A largely helical surface that mixes nonpolar side chains with charged ones poses a double problem: a binder must cover the greasy patches while leaving each charge a partner or access to water. Here that surface belongs to a LysR-family regulatory helix-turn-helix protein from Aquisalimonas, and the binder is a nanobody. All structures and binding outcomes below are predictions from modelled complexes, not measurements.

Target: MTSLAHPQQGQPTPLPARLPNMQALRAFEAAARSGSFTRAAEELYLTQSAVTYQIRNLEDYLGTSLFQRLHRGIRLTNAGRAVYNDISRGLALIGESLTSVSGAPGATRAISRRMEDAPDPPSA

Starting nanobody: QVQLVESGGGLVQAGGSLRLSCAASGYTFYISAMGWFRQAPGKEREGVAAMRWRDGSTLYADSVKGRFTISRDKGKNTVYLQMDSLKPEDTATYYCAALTISASFRPTVHWGQGTQVTVSS

Co-folded model of the target and the binder:
């Protein structure tokens, strides 16, 4: 447990005892979207145990379960649904920033370039 | 699964106007951008207009600047292409596209089925 520090004038308050890391948020988003811890692990180049560990850390931080086990696969709990859209949007914004820096000036131009480089659309 | 449905194509005389719509439905991902591409027979697909969803900023191909306008209804995840002063060279199949970025940080493009625009002289 971190010790409680008394705030002093001009000093920031202490950080919480722990914060979820990026890997926990990524594991959650991928598992939620795919419905599978195994598919999330494959997508993120992690082991299934690493995905499970990261999701348990996030659930411990929030004090609630984010998934329920089904006969085949998983689905979000109500708590999981309550946070999914914001976590997904946050990760997308981070990813958008990182990809736009790597390839082109301006975020709009980088996004348009990505769309232009995509495979041809399927036949109707 | 993101599904994109285009509408508004058709036959129009040169100098005329058309408005295309594209609605995104059934998606569980945040959409980072939407745009319009076109492909005429025997030609490569080309970008026409794109919009970044976060701030609404736009990009146009030089060949359509001043004639085409991309716009959106953010609440309906719908993008529009207003096409004015149409020319026979604008004849093509027009495709809506959406860009998503997920936990892998690898961009994924989703395409609509296309709508035909034919501009007669």

Numbering runs sequentially along each chain, without an antibody scheme. Every substitution is in the nanobody, and each variant is built from and compared with the incumbent, the best design so far.

## Position 97

A97 in CDR3 just grazes target M115. Would A to Y at position 97 help or hurt predicted binding?

It hurts badly, and no reliable complex emerges. This position normally lies within the nanobody's core sheet, where a large ring probably lacks room.

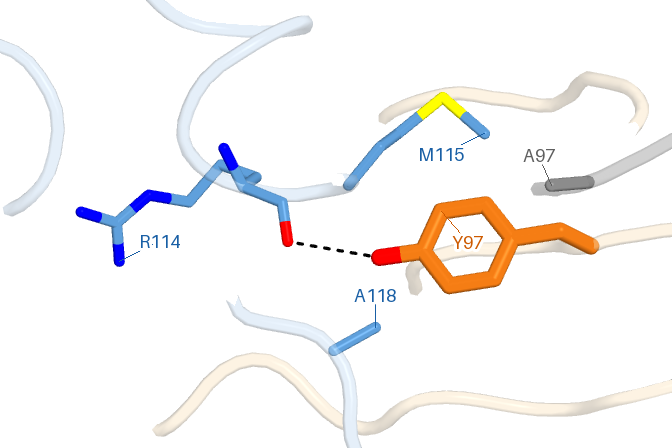
A to Y at position 97 beside target R114, M115 and A118, with the old side chain gray, the new one orange and the target blue. Each close-up shows one of several predicted models, with close polar atoms joined by dashes; the text goes by what most predictions agree on, which may be fewer bonds.

## Position 54

R54 in CDR2 skims target L93 and S97. Suppose R to S at position 54 is said to improve predicted binding. Do you agree?

Agree, and this variant becomes the incumbent. Serine hardly reaches L93, but binder F29 now meets target Y84, and binder Y30 gains a backbone hydrogen bond to target S88. Removing a long, unpaired charge may let CDR1 settle closer.

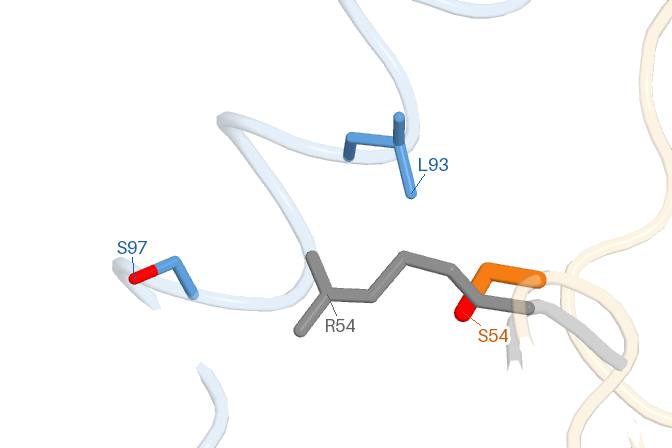
R to S at position 54, with target L93 and S97.

## Position 104

S104 in CDR3 rests against target E43. Is a colleague right to expect weaker binding from S to T at position 104?

No, predicted binding is comparable, and serine stays. Threonine keeps the E43 contact, so its extra methyl seems tolerated. Binder F29 loses target Y84, and binder S102 its hydrogen bond to E43, at no evident cost.

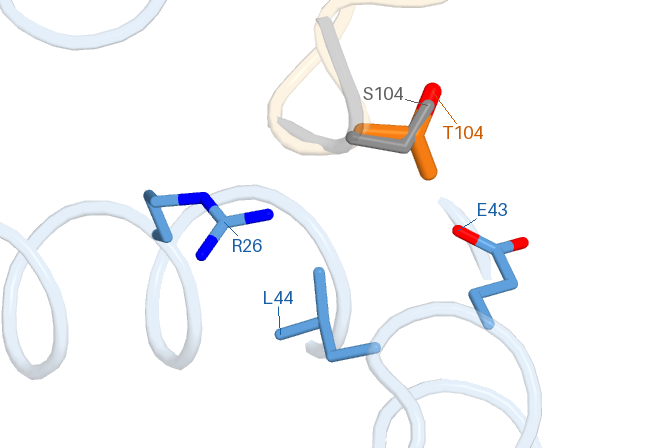
S to T at position 104, with target R26, E43 and L44.

## Positions 28, 50 and 102

This variant combines T to E at position 28 (CDR1), A to L at 50 (CDR2) and S to I at 102 (CDR3). T28 brushes target Y84 and N85, A50 brushes T108 and S112, and S102 hydrogen-bonds to R33 and E43. Will modelled binding be worse?

Yes, far worse. E28 stays peripheral, L50 presses against target I111, S112 and M115, and I102 touches R33 but cannot replace the hydroxyl's bonds. Lost polar pairing or crowding could be responsible; the substitutions cannot be separated.

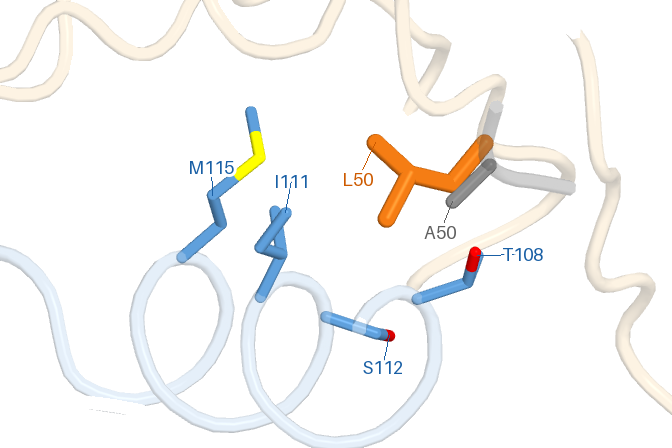
A to L at position 50, with target T108, I111, S112 and M115.

## Positions 52, 57 and 58

In CDR2, R52 forms a salt bridge with target E96 and lies against A107 and I111. S57 hydrogen-bonds to target T108, which binder T58 grazes. Would R to Y at position 52, S to M at 57 and T to S at 58 help or hurt?

They greatly hurt predicted binding, leaving no trustworthy pose. Removing both the bridging charge and the bonding hydroxyl is a plausible cause.

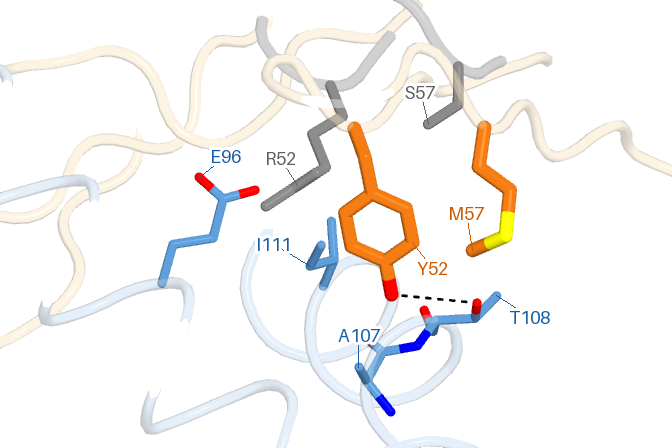
R to Y at position 52 and S to M at 57, with target E96, A107, T108 and I111.

## Position 32

S32 in CDR1 lightly touches target A92, E96 and I111. Would you agree that S to I at position 32 improves modelled binding?

Disagree: it is far worse, with no dependable complex. A branched side chain may fit poorly within this incumbent's CDR1, though the contacts do not settle the cause.

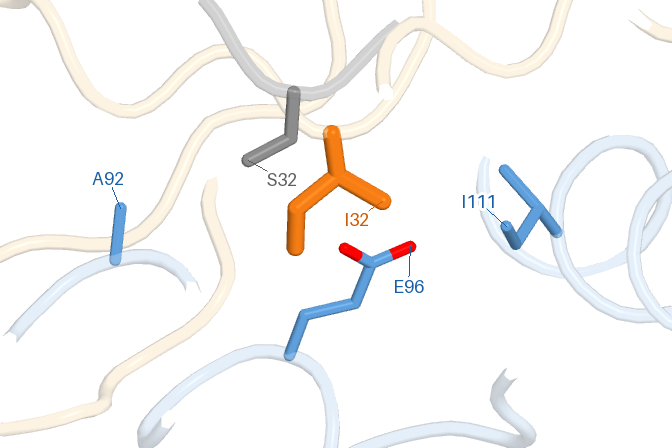
S to I at position 32, with target A92, E96 and I111.

## Position 109

V109 in CDR3 sits against target M115 and A118. A colleague thinks V to D at position 109 weakens predicted binding. Is that true?

Yes, greatly, and the model cannot place the binder with confidence. Aspartate would probably shed water here without finding a partner on these nonpolar side chains.

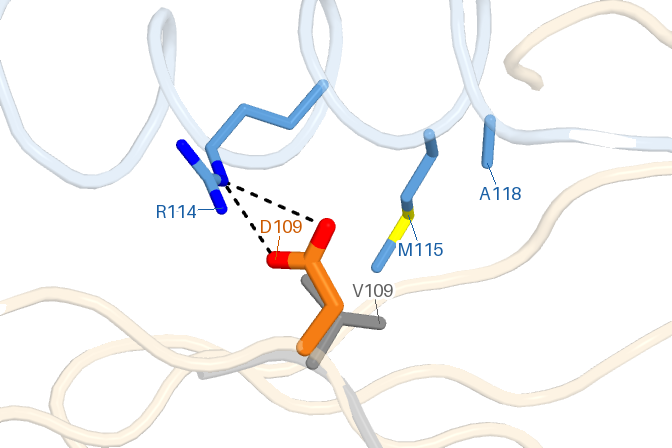
V to D at position 109, with target R114, M115 and A118.

## Positions 32, 52 and 59

Take S to D at position 32, R to W at 52 and L to E at 59. S32 grazes target E96, R52 pairs with it, and L59 in CDR2 leans on target R109. Is this variant predicted to bind worse?

Yes, far worse, with no credible pose. Glutamate might suit R109, but E96 loses its positive partner and gains a negative neighbour, a likely though unisolated penalty.

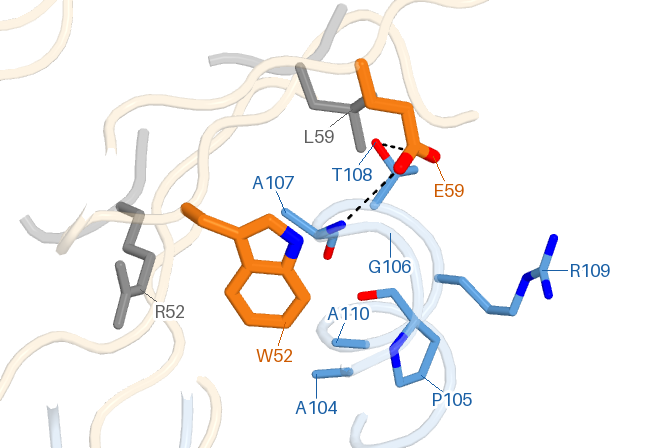
R to W at position 52 and L to E at 59, with the target stretch from A104 to A110.

## Position 105

F105 in CDR3 nestles among target L91, I94, G95 and L98. Would F to L at position 105 help or hurt?

It hurts predicted binding. Leucine only skims target L91, G95, L98 and T99, and a new hydrogen bond from binder S32 to target E96 does not compensate. The broad ring apparently fills the hollow beside glycine better.

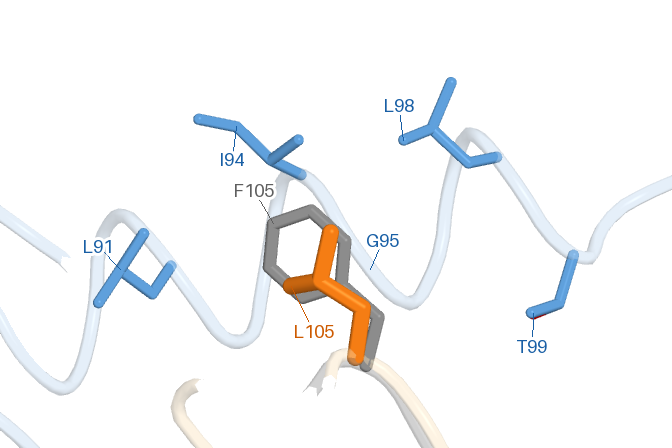
F to L at position 105, with target L91, I94, G95, L98 and T99.

## Positions 29, 30 and 102

In CDR1, F29 contacts target R33 and Y84, while Y30 contacts R89 and A92 and bonds through its backbone to S88. S102 bonds to target R33 and E43. Do you agree that F to T at position 29, Y to G at 30 and S to T at 102 improve predicted binding?

Agree, and all three carry forward. T29 hydrogen-bonds to target S88 and meets N85 and R89, G30 makes little contact, and T102 keeps serine's bonds while resting against R33. Binder Y27 also engages R33, and binder S32 bonds to target E96. Smaller CDR1 residues may suit this polar face, but the credit is shared.

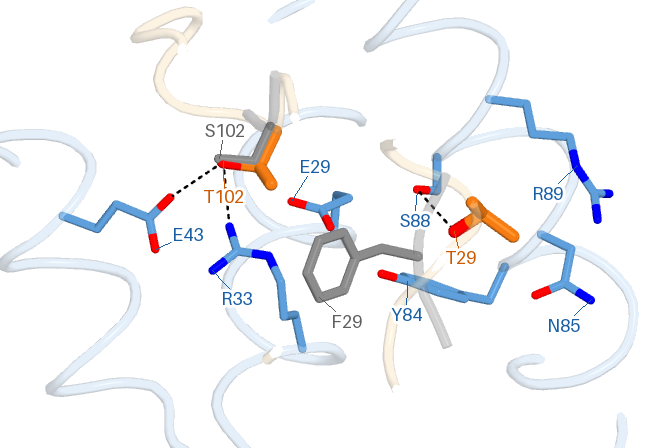
F to T at position 29 and S to T at 102, with target R33, E43, N85, S88 and R89.

## Positions 29, 101 and 104

T29 bonds to target S88, I101 in CDR3 covers A92, G95 and E96, and S104 adjoins E43. Is a colleague right to expect poorer binding from T to Y at position 29, I to Q at 101 and S to F at 104?

Yes, the prediction is far poorer, without a convincing complex. Two rings replace small hydroxyl residues and an amide replaces a nonpolar contact; any of these could contribute.

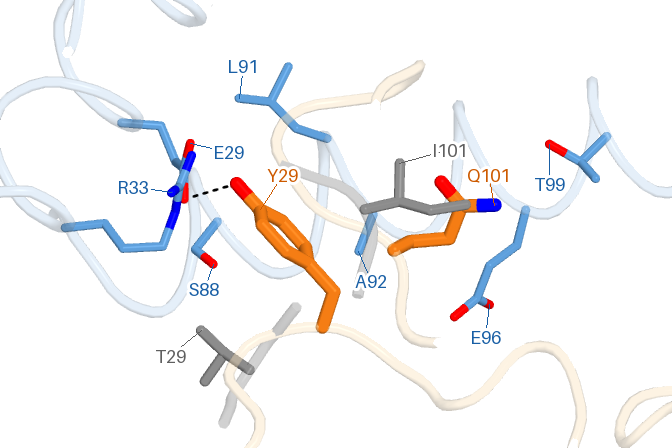
T to Y at position 29 and I to Q at 101, with target R33, S88, A92 and E96.

## Position 34

M34 in CDR1 has only marginal contact with target M115. Will M to W at position 34 worsen modelled binding?

No, it is about equal, and methionine stays. Tryptophan remains marginal, probably because this position faces inward. Binder W53 gains contact with target R89 without evident benefit.

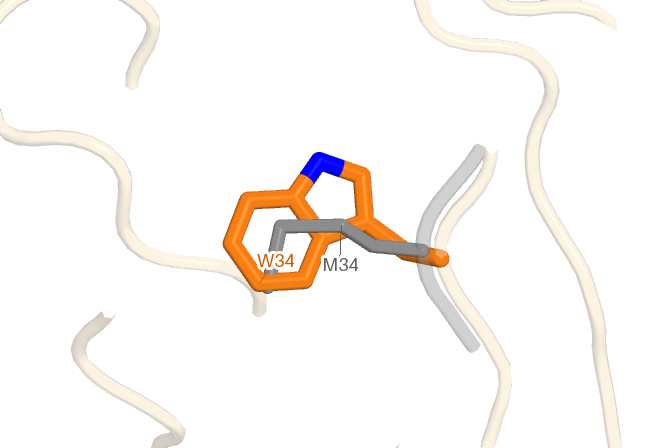
M to W at position 34, with no target residue near enough to draw.

## Positions 32, 105 and 109

S32 bonds to target E96, F105 fills the hollow by L91 and L98, and V109 meets M115 and A118. Would S to H at position 32, F to M at 105 and V to L at 109 help or hurt?

They severely hurt predicted binding, and no reliable pose results. Losing the ring at 105 again is a reasonable suspect, though the other substitutions may matter too.

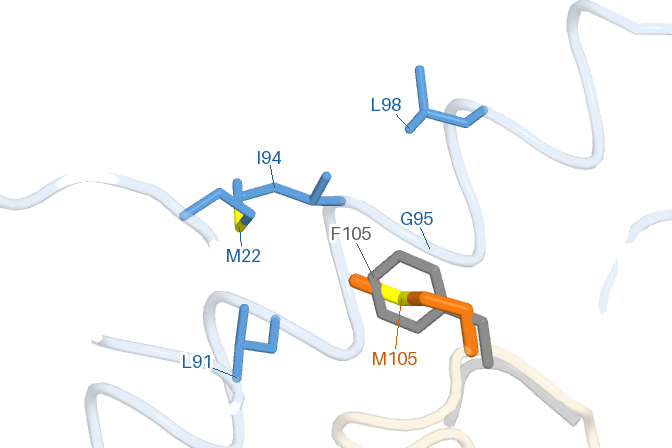
F to M at position 105, with target M22, L91, I94, G95 and L98.

## Position 32 again

Consider S to I at position 32 in the present incumbent, where serine bonds to target E96. Do you agree that it improves predicted binding?

Disagree: it is about equal, so the incumbent stands. Isoleucine lies against target A92 and E96, while binder F37 and R45 lose some contacts. The same substitution was very costly earlier, so the intervening changes at 29, 30 and 102 may have made room.

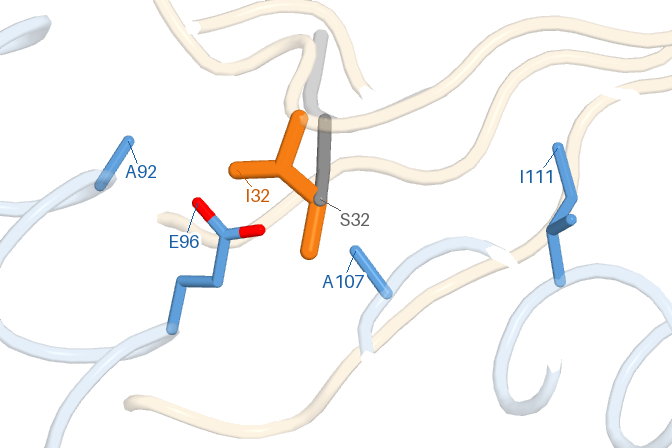
S to I at position 32, with target A92, E96, A107 and I111.

## Positions 27, 32 and 59

Y27 in CDR1 touches target R33 and bonds to its backbone, S32 bonds to E96, and L59 contacts T108 and R109. A colleague expects weaker binding from Y to Q at position 27, S to I at 32 and L to Y at 59. Is that right?

No, predicted binding is stronger, making this the incumbent. Q27 preserves the R33 interactions, I32 meets target A92 and E96, and Y59 extends to S112, although binder T102 loses its bond to target E43. Since I32 alone was neutral, the gain probably involves Q27 or the broader coverage of Y59.

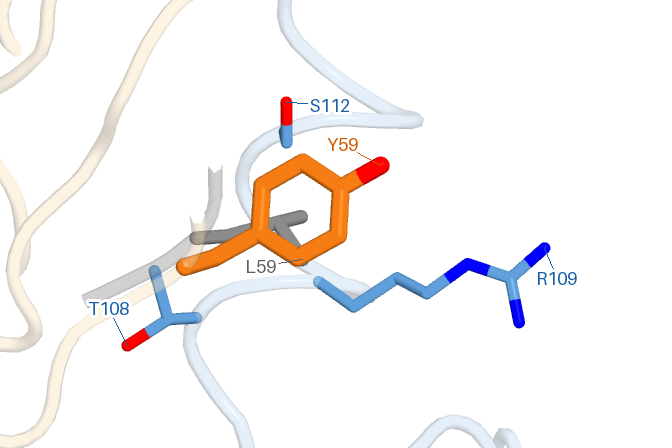
L to Y at position 59, with target T108, R109 and S112.

## Positions 30, 59 and 107

G30 grazes target S88 and A92, Y59 spans T108, R109 and S112, and P107 in CDR3 touches R114. Will G to A at position 30, Y to R at 59 and P to F at 107 worsen predicted binding?

Yes, greatly. A30 remains marginal and F107 adds target T99, but R59 loses S112 and brings positive charge close to R109. Binder Q27, I101 and A103 also lose contacts. Repulsion and loss of proline's rigidity are both plausible causes.

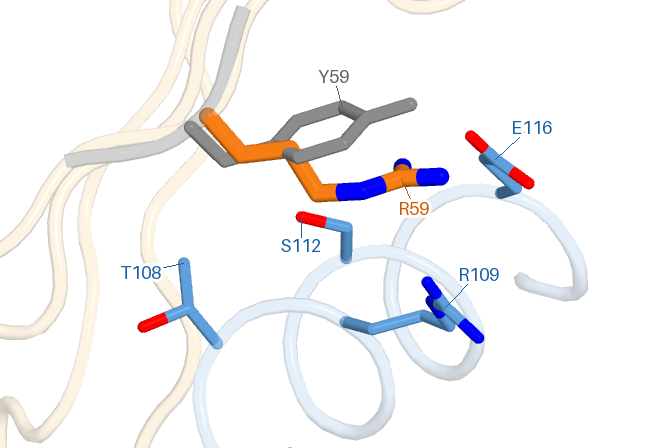
Y to R at position 59, with target T108, R109, S112 and E116.

## What this target wants

The best design carries Q27, T29, G30, I32, S54, Y59 and T102. It is predicted to bind far better than the start, with moderate confidence in its interface.

Final nanobody: QVQLVESGGGLVQAGGSLRLSCAASGQTTGIIAMGWFRQAPGKEREGVAAMRWSDGSTYYADSVKGRFTISRDKGKNTVYLQMDSLKPEDTATYYCAALTITASFRPTVHWGQGTQVTVSS

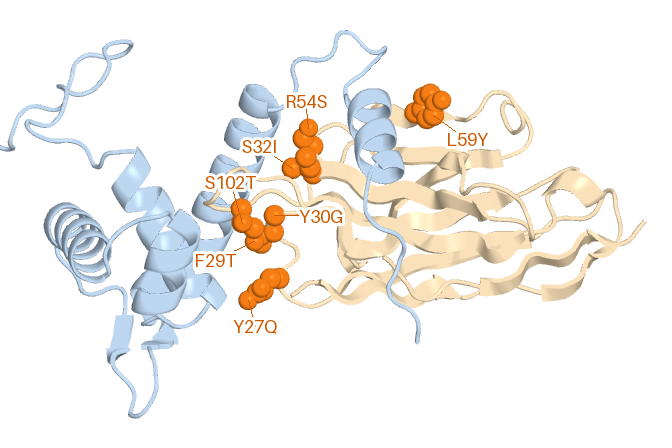
The final complex, with the target pale blue, the binder pale orange and side chains differing from the start as orange spheres.

The predictions favor a nonpolar CDR3 core: a ring at 105 against target L91, I94 and L98, valine at 109 against M115, and isoleucine at 101 over A92 and G95. Binder L99 and framework F37, R45, Y95 and W111 also contact the target's last helix and tail, though none is varied here.

Around that core, they favor arginine at 52 for target E96, small hydroxyl side chains at 29, 57 and 102 for target S88, T108 and R33, and tyrosine at 59 across T108 to S112. These preferences come from combined substitutions and are less certain. Binder position 54 does better with serine than arginine, while 32 accepts isoleucine only in a suitable context.

The predictions argue against bulk at binder position 97, negative charge at 109 and losing the ring at 105, and more tentatively against placing like charges beside target E96 or R109.